Antibody Fv variants against ribosomal protein uL23

The target was the bacterial large ribosomal subunit protein uL23: MYYVIKRPLITEKNSILAEKGVYVFEVDKDASKDEIKKAVEKYFRVKVANVNTANCRGRSKRTRFGVSKPVAWKKALVRLNKGEKISLFEGA

The starting Fv had these heavy (HC) and light (LC) chains, each numbered sequentially: VH: QVQLVQSGAEVKKPGASVKVSCKASGYVFELFYINWVRQATGQGLEWMGWINIANGKTGYAQKFQGRVTMTRNTSISTAYMELSSLRSEDTAVYYCARIVNTRDSKFADYWGQGTTVTVSS VL: QSVLTQPPSVSAAPGQKVTISCSGSSSLIGKYYVSWYQQLPGTAPKLLIYDDNKRASGIPDRFSGSKSGTSATLGITGLQTGDEADYYCGTLDKSPNNALVFGGGTKLTVL

Here is the predicted structure of the unmutated complex.
């Protein structure tokens, strides 16, 4: 099954962003900002104010044949409207 | 089409443990909590606890603290609930449910079919 | 023993309207959104209403929800025999463990 939102990126740094209303996800590398906005609004029943994306470089792996190429991936920083919250990132 | 499919009925003796599985499909498993809820025959719904699928953290009802363990395996989109030291009053149908959380809202939008656990005494 | 109080039963004739109440404390229903669930005999619960008054996908508009103060209400109009079920309200109880707590349930009989 192919999804726009792949998983939440829950780290100490991103938990601080969540306190400021910004939520970080791994997304499909071909997903548009508008597709990401619509998916987050649908899944979490929230209103999204803004989406920023970044293309990220994955980790190279050492194999018996040498070093593999890094796998590209995309993250999205999703800012919600004032008063909206996604509690998934709060651990509660 | 979101679907939660639970493992089959179990018959147990007092003092044993049971582990019920809940396999999720049709959505990104890590984006939601799973709650476990049970219902004895002719009784209401009793909340047992939640698991945050993304990080594995749990919260249990006080009544079950020390007897219940909720886990998940994200690679196979499956949540588990294990209840130990079973008693006859643990005879119930056990449900998993997908939970939507916001600041002031928590509700179960999809439910598994239920798993009947019978503790014979 | 539920923190949310529902009448144990209600009844009405086909085609009529019925309401089912759910009351709790100001720190629960007064603060947090209410959801409503239908459980047909022998089946799992199904979400009807969330966030006090929003219908879940596929739920006909003859099901409605409202809330005033510490009392929430599920309304069902145009009653059908297929509406005979148990109905539960639910809400967030943050203390101490962020529970989803349920009312005791209301049995609806359509006579």
């Amino acid at each position: 099954m192919y999804y726009v939102i792949k998983r939440p990126l829950i780290t100490e740094k991103n938990s601080i962003l969540a306190e400021k209303g910004v939520y970080v996800f791994e997304v499909d590398k071909d997903a548009s900002k508008d597709e990401i906005k619509k998916a987050v609004e649908k899944y979490f029943r929230v209103k999204v104010a803004n989406v920023n994306t970044a293309n990220c470089r994955g980790r190279s792996k050492r194999t018996r044949f040498g070093v593999s190429k890094p796998v590209a991936w995309k993250k999205a920083l999703v800012r919600l409207n004032k008063g909206e919250k996604i509690s998934l990132f709060e651990g509660a | 089409q979101v679907q939660l499919v639970q493992s089959g009925a179990e018959v147990k003796k007092p003092g044993a443990s049971v582990k019920v599985s809940c396999k999720a499909s049709g959505y990104v498993f890590e984006l939601f909590y799973i709650n476990w809820v049970r219902q004895a025959t002719g009784q209401g719904l009793e909340w047992m606890g939640w698991i945050n699928i993304a990080n594995g953290k749990t919260g249990y009802a006080q009544k079950f603290q020390g007897r219940v363990t909720m886990t998940r395996n994200t690679s196979i989109s499956t949540a588990y609930m294990e209840l130990s030291s079973l008693r006859s009053e643990d005879t119930a149908v056990y449900y998993c449910a997908r939970i939507v959380n916001t600041r002031d809202s928590k509700f179960a939008d999809y439910w598994g079919q239920g798993t009947t656990v019978t503790v014979s005494s | 023993q539920s923190v949310l109080t529902q009448p144990p039963s209600v009844s009405a004739a086909p085609g009529q309207k019925v309401t089912i109440s759910c009351s709790g404390s100001s720190s629960l229903i007064g603060k947090y959104y209410v959801s409503w669930y239908q459980q047909l005999p022998g089946t799992a619960p199904k979400l009807l209403i969330y966030d006090d008054n929003k219908r879940a996908s596929g739920i006909p508009d003859r099901f409605s929800g409202s809330k005033s103060g510490t009392s929430a209400t599920l309304g069902i109009t145009g009653l059908q025999t297929g509406d005979e079920a148990d109905y539960y309200c639910g809400t967030l109880d943050k203390s101490p463990n962020n529970a989803l707590v349920f009312g005791g349930g209301t049995k609806l009989t359509v006579l």

All structures and binding effects described here were computed, and none was measured.

HC L31E made the modelled interface deteriorate sharply. In the parent, the best design so far, this CDR-H1 leucine lay against target I5, R7, P8, F25, Y43 and F44, whereas the mutant could not be placed reliably. The patch is largely nonpolar, so burying a carboxylate there probably cost more than nearby target R7 could repay.

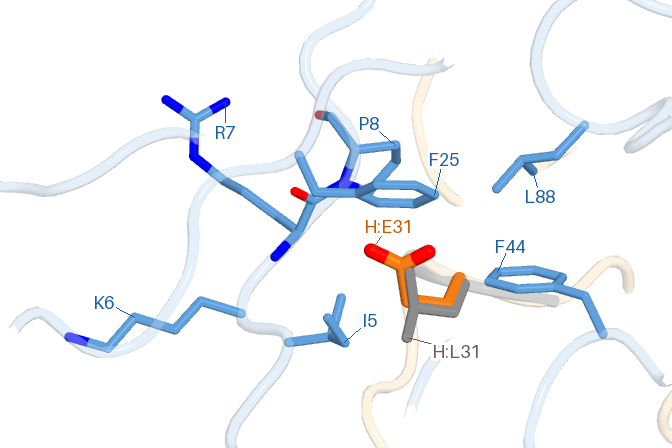
HC L31E overlaid on the parent's pose, with the old side chain gray, the new one orange and target residues, including I5, F25 and F44, blue. Here and below, any dashes link polar atoms that lie close in one sampled model; the text counts only contacts that most of the models share.

HC N52M left the modelled interface about the same. The CDR-H2 asparagine had hydrogen-bonded to the backbone of target L88, while methionine rested against target L88 and G91. Packing apparently made up for the lost bond, and the parent was kept.

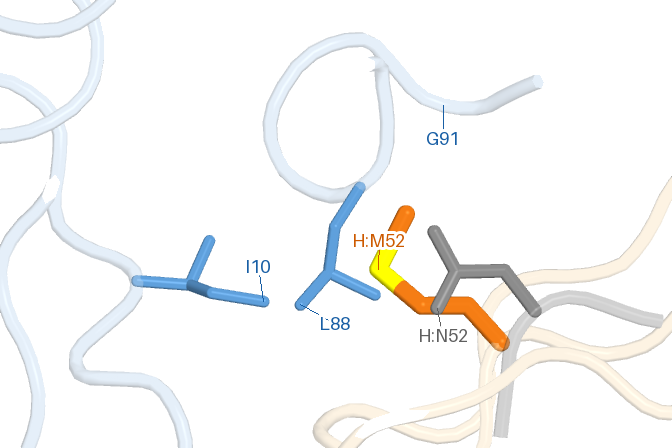
HC N52M beside target I10, L88 and G91.

With HC G26E, the modelled interface hardly changed. Glycine had only grazed target M1 and Y3, and glutamate merely brushed Y3. This peripheral CDR-H1 position seemed to offer the longer side chain little to grip, and glycine stayed.

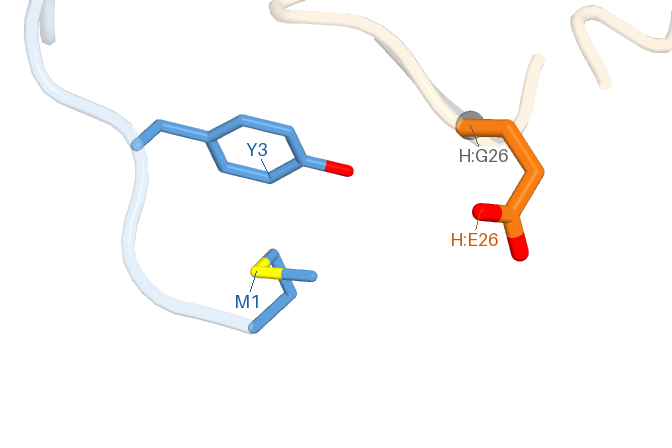
HC G26E near target M1 and Y3.

The mutant HC Y33A/F107Y came out level with the parent and was set aside. At HC 33, tyrosine's contact with target L88 gave way to an alanine contact with target A92. In CDR-H3, phenylalanine's packing against target R45 became a hydrogen bond from tyrosine. HC W50 also reached target G91, HC A54 met target I10, and HC K106 bonded to the backbone of target A92. Gains and losses may have cancelled.

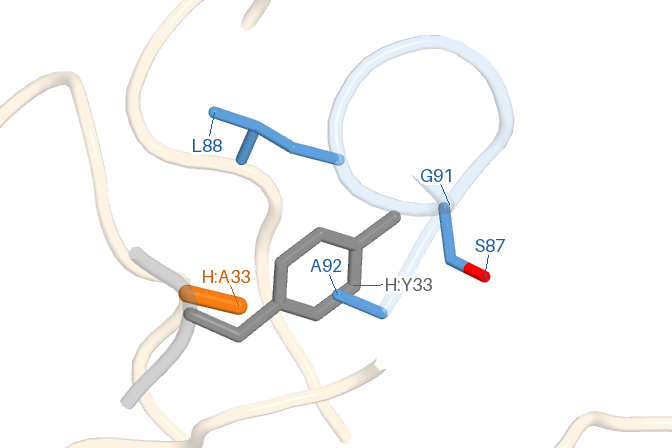
HC Y33A with target S87, L88, G91 and A92.

HC K106S made no appreciable difference to the modelled interface. Neither lysine nor serine held a lasting target contact at this CDR-H3 position, which probably explained the indifference. The parent stood.

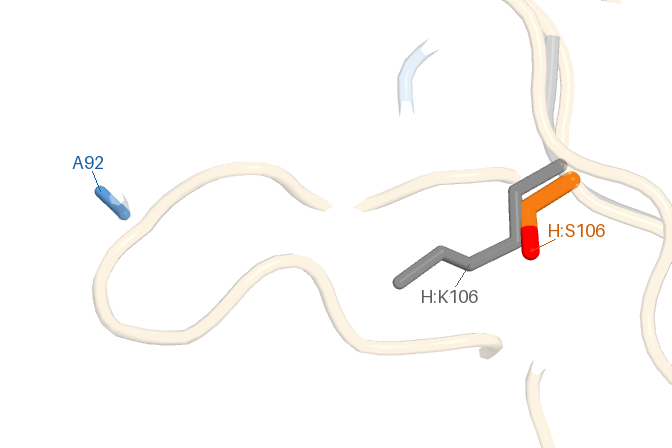
HC K106S and target A92.

Under HC L31P/F32V, the modelled interface deteriorated severely. HC L31 had occupied the target's nonpolar patch while HC F32 leaned on target Y43, and no dependable pose emerged without them. Both replacements offer less packing surface, and proline might also have distorted CDR-H1, but their effects could not be separated.

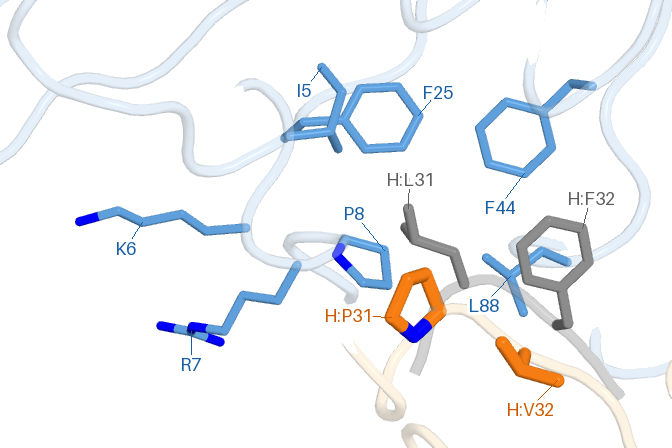
HC L31P/F32V overlaid on the parent's pose, near target I5, P8, F25 and F44.

HC L31F/Y33D also brought a large deterioration in the modelled interface, leaving the binding geometry uncertain. Phenylalanine is hydrophobic, but its rigid ring may not have fitted where the branched leucine did. Aspartate put a charge where tyrosine had covered target L88. Either mutation could have been responsible.

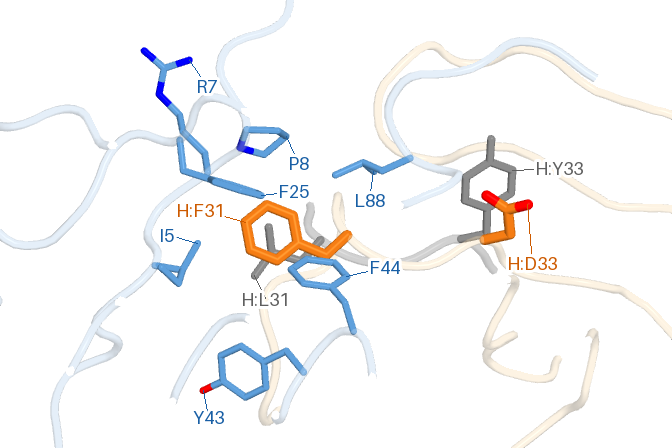
HC L31F/Y33D among target I5, F25, Y43, F44 and L88.

HC I99T/R103G improved the modelled interface and became the parent. Both sites lie in CDR-H3, where HC 99 had no stable target contact before or after. HC R103 had lain against target K85, whereas glycine used its backbone to hydrogen-bond to target S87. HC N101 gained a backbone-to-backbone bond with that serine, and HC V28 met target K6. Removing a positive side chain beside a lysine and freeing the backbone plausibly let the loop settle, although neither mutation was tested alone.

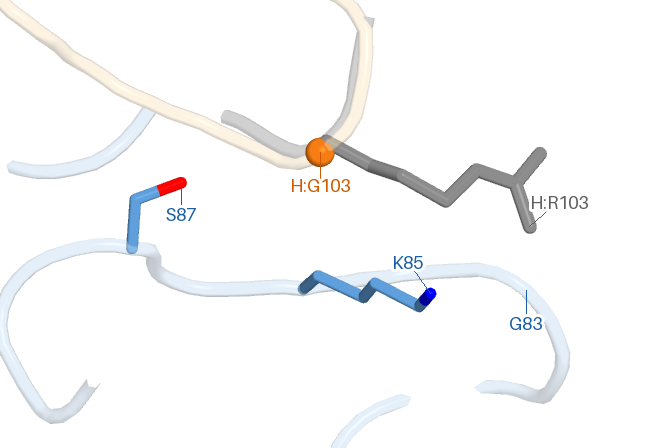
HC R103G with target G83, K85 and S87.

HC L31H caused the modelled interface to deteriorate greatly from this new parent, and no trustworthy pose was found. Histidine is flatter and more polar than leucine. As with glutamate, the likely problem was a poor match to the shape and hydrophobic character of the target's patch.

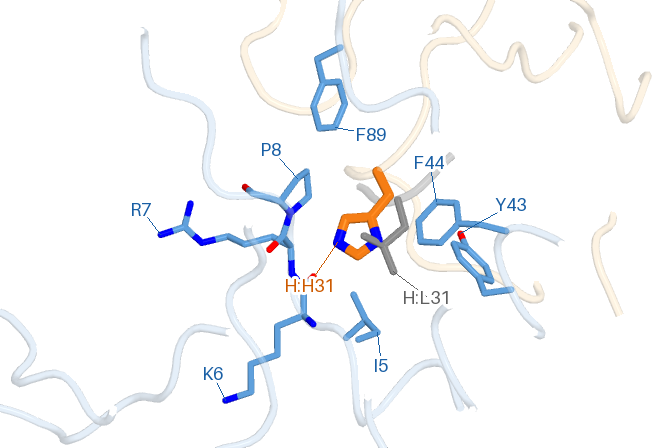
HC L31H near target I5, R7, P8, Y43 and F44.

With HC Y33F/N55K, the modelled interface improved, and both mutations were carried forward. Tyrosine had touched target L88 and hydrogen-bonded to the backbone of target S87. Phenylalanine gave up the bond but packed across target S87, L88, G91 and A92. In CDR-H2, HC N55 had scarcely reached target G91, while lysine lay against target I10.

Nearby, HC W50 gained packing and HC N52 a hydrogen bond at target G91, and HC A54 met target L88. HC K57 lost its bond to the target G91 backbone, and HC V28 left target K6. Broader packing along the target's C-terminal stretch may have outweighed these losses, but the credit belonged to the pair.

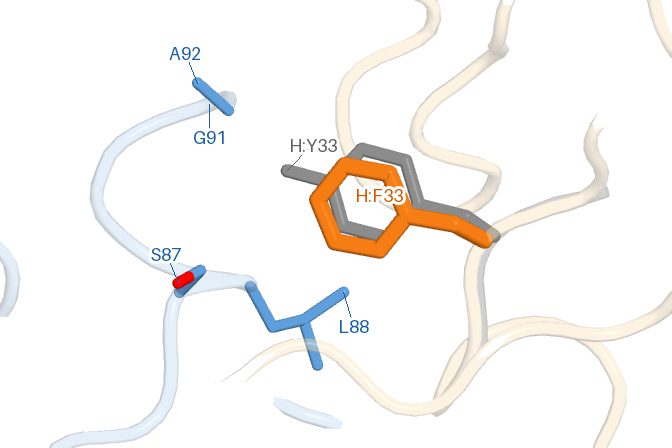
HC Y33F beside target S87, L88, G91 and A92.

HC V28P improved the modelled interface and entered the parent. Valine had contacted target Y3, and proline kept that contact while adding target Y43. HC E30 gained packing and a salt bridge with target R7, and HC A54 shifted from target L88 to P8. HC R98 no longer sat near the like charge of target R45, though HC V100 lost its packing against target F44. Proline restricts the backbone, so it may have held CDR-H1 in a shape suited to this surface.

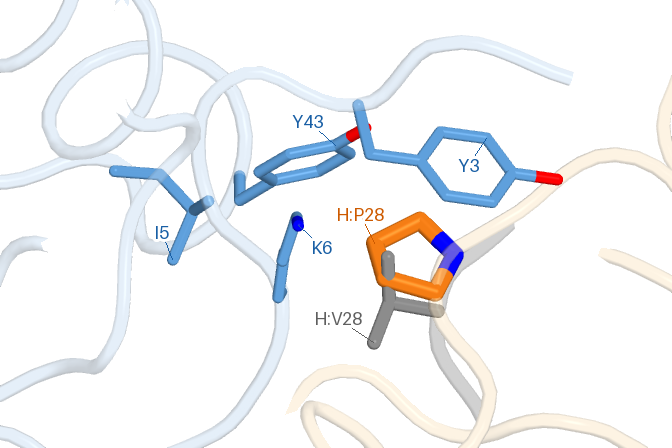
HC V28P with target Y3, I5, K6 and Y43.

LC D51A/N98V left the modelled interface essentially unchanged and was not retained. Alanine removed the CDR-L2 salt bridge to target R45, while valine in CDR-L3 touched target A92 as asparagine had. Hydrogen bonds from HC T102 to the target F44 backbone and from HC S105 to target R45 disappeared, and HC R98 again approached that arginine. New packing of HC P28 against target I5 and HC F32 against target F44 perhaps compensated.

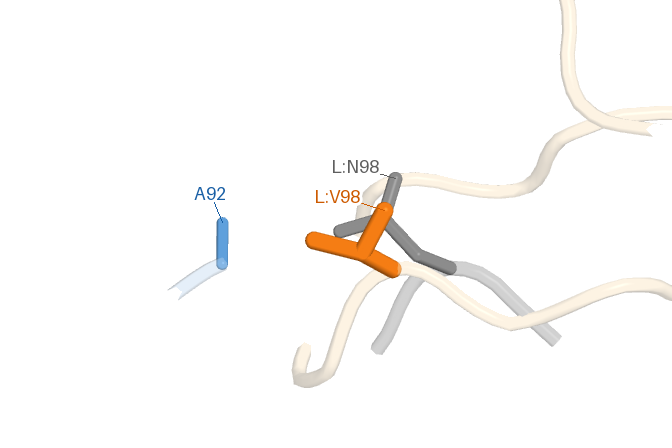
LC N98V next to target A92.

After HC F33P/V100T, the modelled interface was much as before, so the parent remained. Of phenylalanine's contacts, proline kept only target L88. In CDR-H3, threonine hydrogen-bonded to target R45, which valine had only skimmed. HC N101 and HC G103 also formed backbone-to-backbone bonds with target S87 and K85, respectively, possibly offsetting the lost packing.

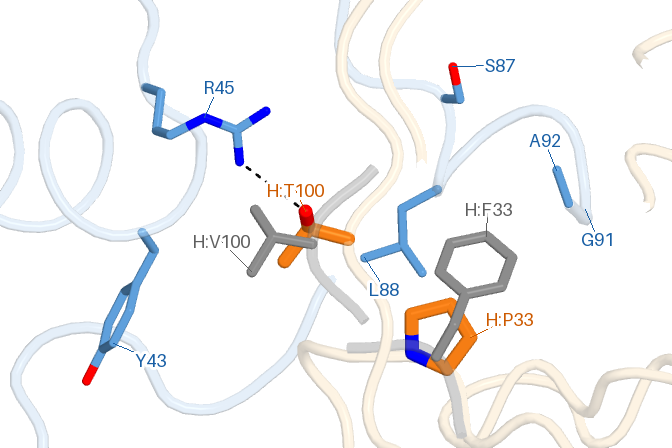
HC F33P/V100T with target R45, S87, L88, G91 and A92.

HC Y27R/F33W produced a steep deterioration in the modelled interface, with no convincing pose. The backbone of HC Y27 had bonded to target Y3. Arginine could in principle do the same, so that contact alone did not explain the result. The tyrosine ring may have supported CDR-H1, or tryptophan may have been too bulky against target S87, L88, G91 and A92.

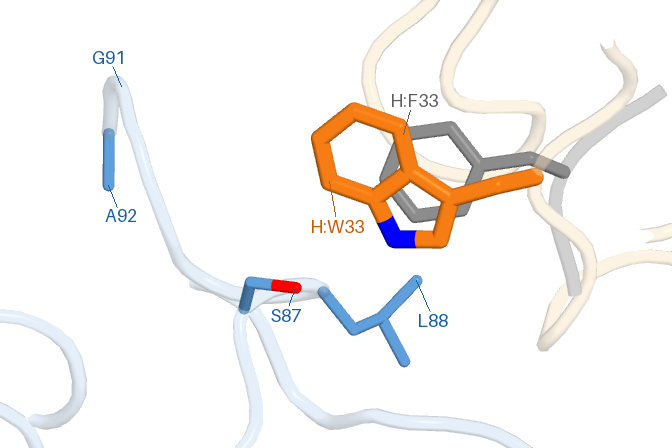
HC F33W beside target S87, L88, G91 and A92.

For HC N52D/LC Y50R, the modelled interface deteriorated. Aspartate lost asparagine's hydrogen bond to the target L88 backbone, consistent with a carboxylate having no hydrogen to donate. The LC framework tyrosine had lightly touched target R45, and arginine packed against it, bringing positive charges together. The bonds from HC T102 and HC S105 were lost, as was HC K57 packing, although HC N101 bonded to target S87 and HC T102 lay against target F44. Since HC N52M had been tolerated, the added charges seemed likelier causes than the missing asparagine bond alone.

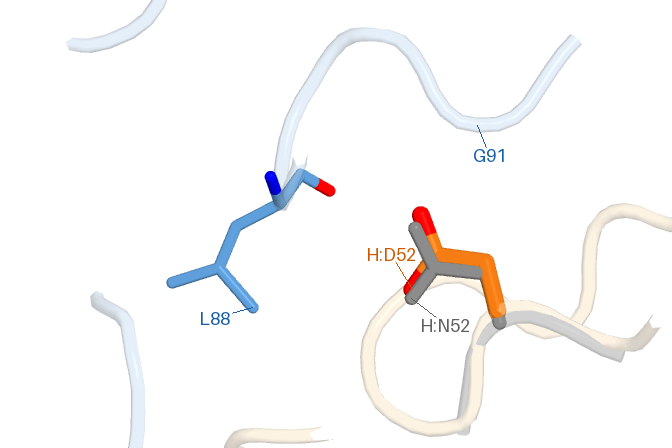
HC N52D near target L88 and G91.

With HC E30Y/L31Y, the modelled interface deteriorated drastically. The mutations removed both the CDR-H1 glutamate that paired with target R7 and the leucine that fitted against target I5, R7, F25, Y43 and F44. No reliable pose remained. A poor fit of the bulky ring at HC 31 was the likelier cause, given the other replacements there, but the lost salt bridge could have contributed.

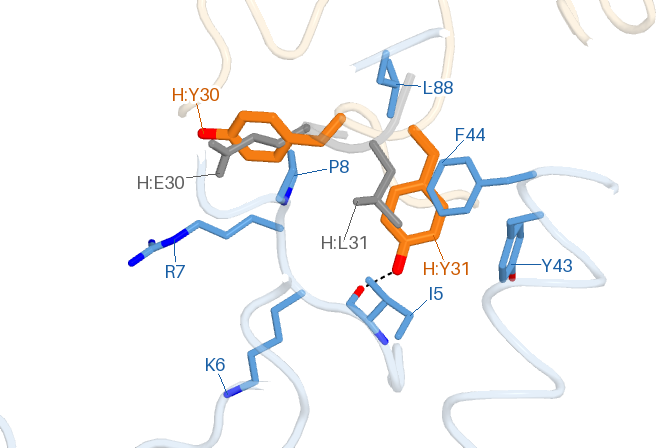
HC E30Y/L31Y among target I5, R7, P8, Y43 and F44.

HC W50H/K57T had little net effect on the modelled interface and was not adopted. In CDR-H2, tryptophan had covered target G91 and A92, and lysine had rested on target G91. Histidine made no persistent contact, threonine only brushed target A92, and HC F33 lost both of those target residues. HC S105 also lost its bond to target R45. New hydrogen bonds from HC K55, N101 and G103 to the backbones of target E90, S87 and K85, respectively, may have restored the balance, suggesting that packing at the target's C-terminus could be traded for other contacts.

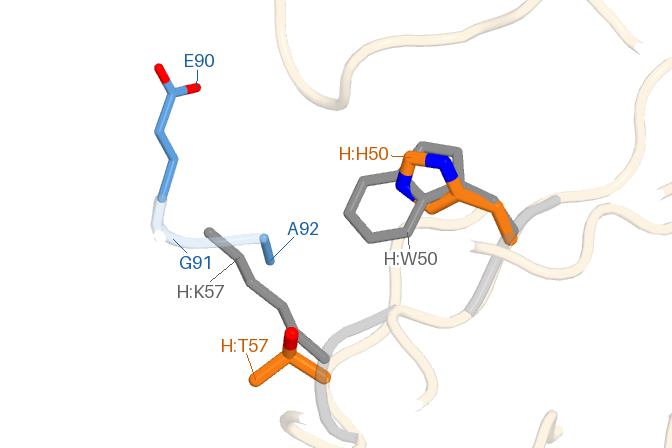
HC W50H/K57T with target E90, G91 and A92.

The best design overall carried HC V28P/Y33F/N55K/I99T/R103G, and its confidently modelled interface was greatly improved over the start: VH: QVQLVQSGAEVKKPGASVKVSCKASGYPFELFFINWVRQATGQGLEWMGWINIAKGKTGYAQKFQGRVTMTRNTSISTAYMELSSLRSEDTAVYYCARTVNTGDSKFADYWGQGTTVTVSS VL: QSVLTQPPSVSAAPGQKVTISCSGSSSLIGKYYVSWYQQLPGTAPKLLIYDDNKRASGIPDRFSGSKSGTSATLGITGLQTGDEADYYCGTLDKSPNNALVFGGGTKLTVL

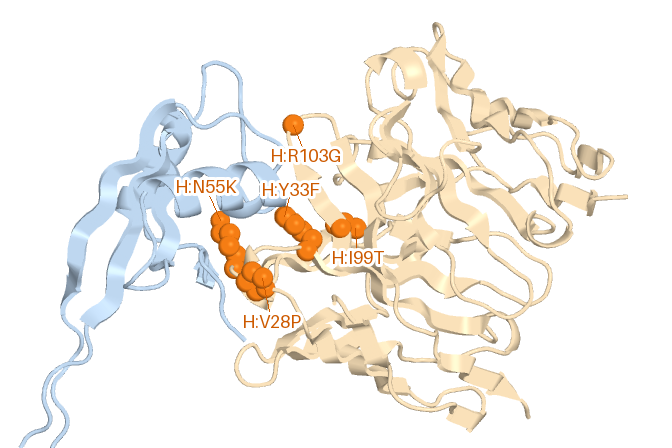
The whole final complex, with the target pale blue, the binder pale orange and side chains that differ from the start as orange spheres.

The predictions favored a binder anchored by CDR-H1, with leucine at HC 31 against target I5, F25, Y43 and F44, proline at HC 28 against target Y3 and Y43, and glutamate at HC 30 beside target R7. They also favored phenylalanine at HC 33 along the target's C-terminal stretch together with lysine at HC 55 on target I10, and glycine at HC 103 together with threonine at HC 99. In the best design, target R45 met an aromatic ring at HC 107, a hydroxyl at HC 105 and a carboxylate at LC 51, though the salt bridge appeared dispensable.

The predictions argued most clearly against charged or polar replacements at HC 31. On the less certain evidence of paired mutations, they also disfavored proline or aromatic rings there, aspartate or tryptophan at HC 33, arginine at HC 27, aspartate at HC 52 and arginine at LC 50 beside target R45.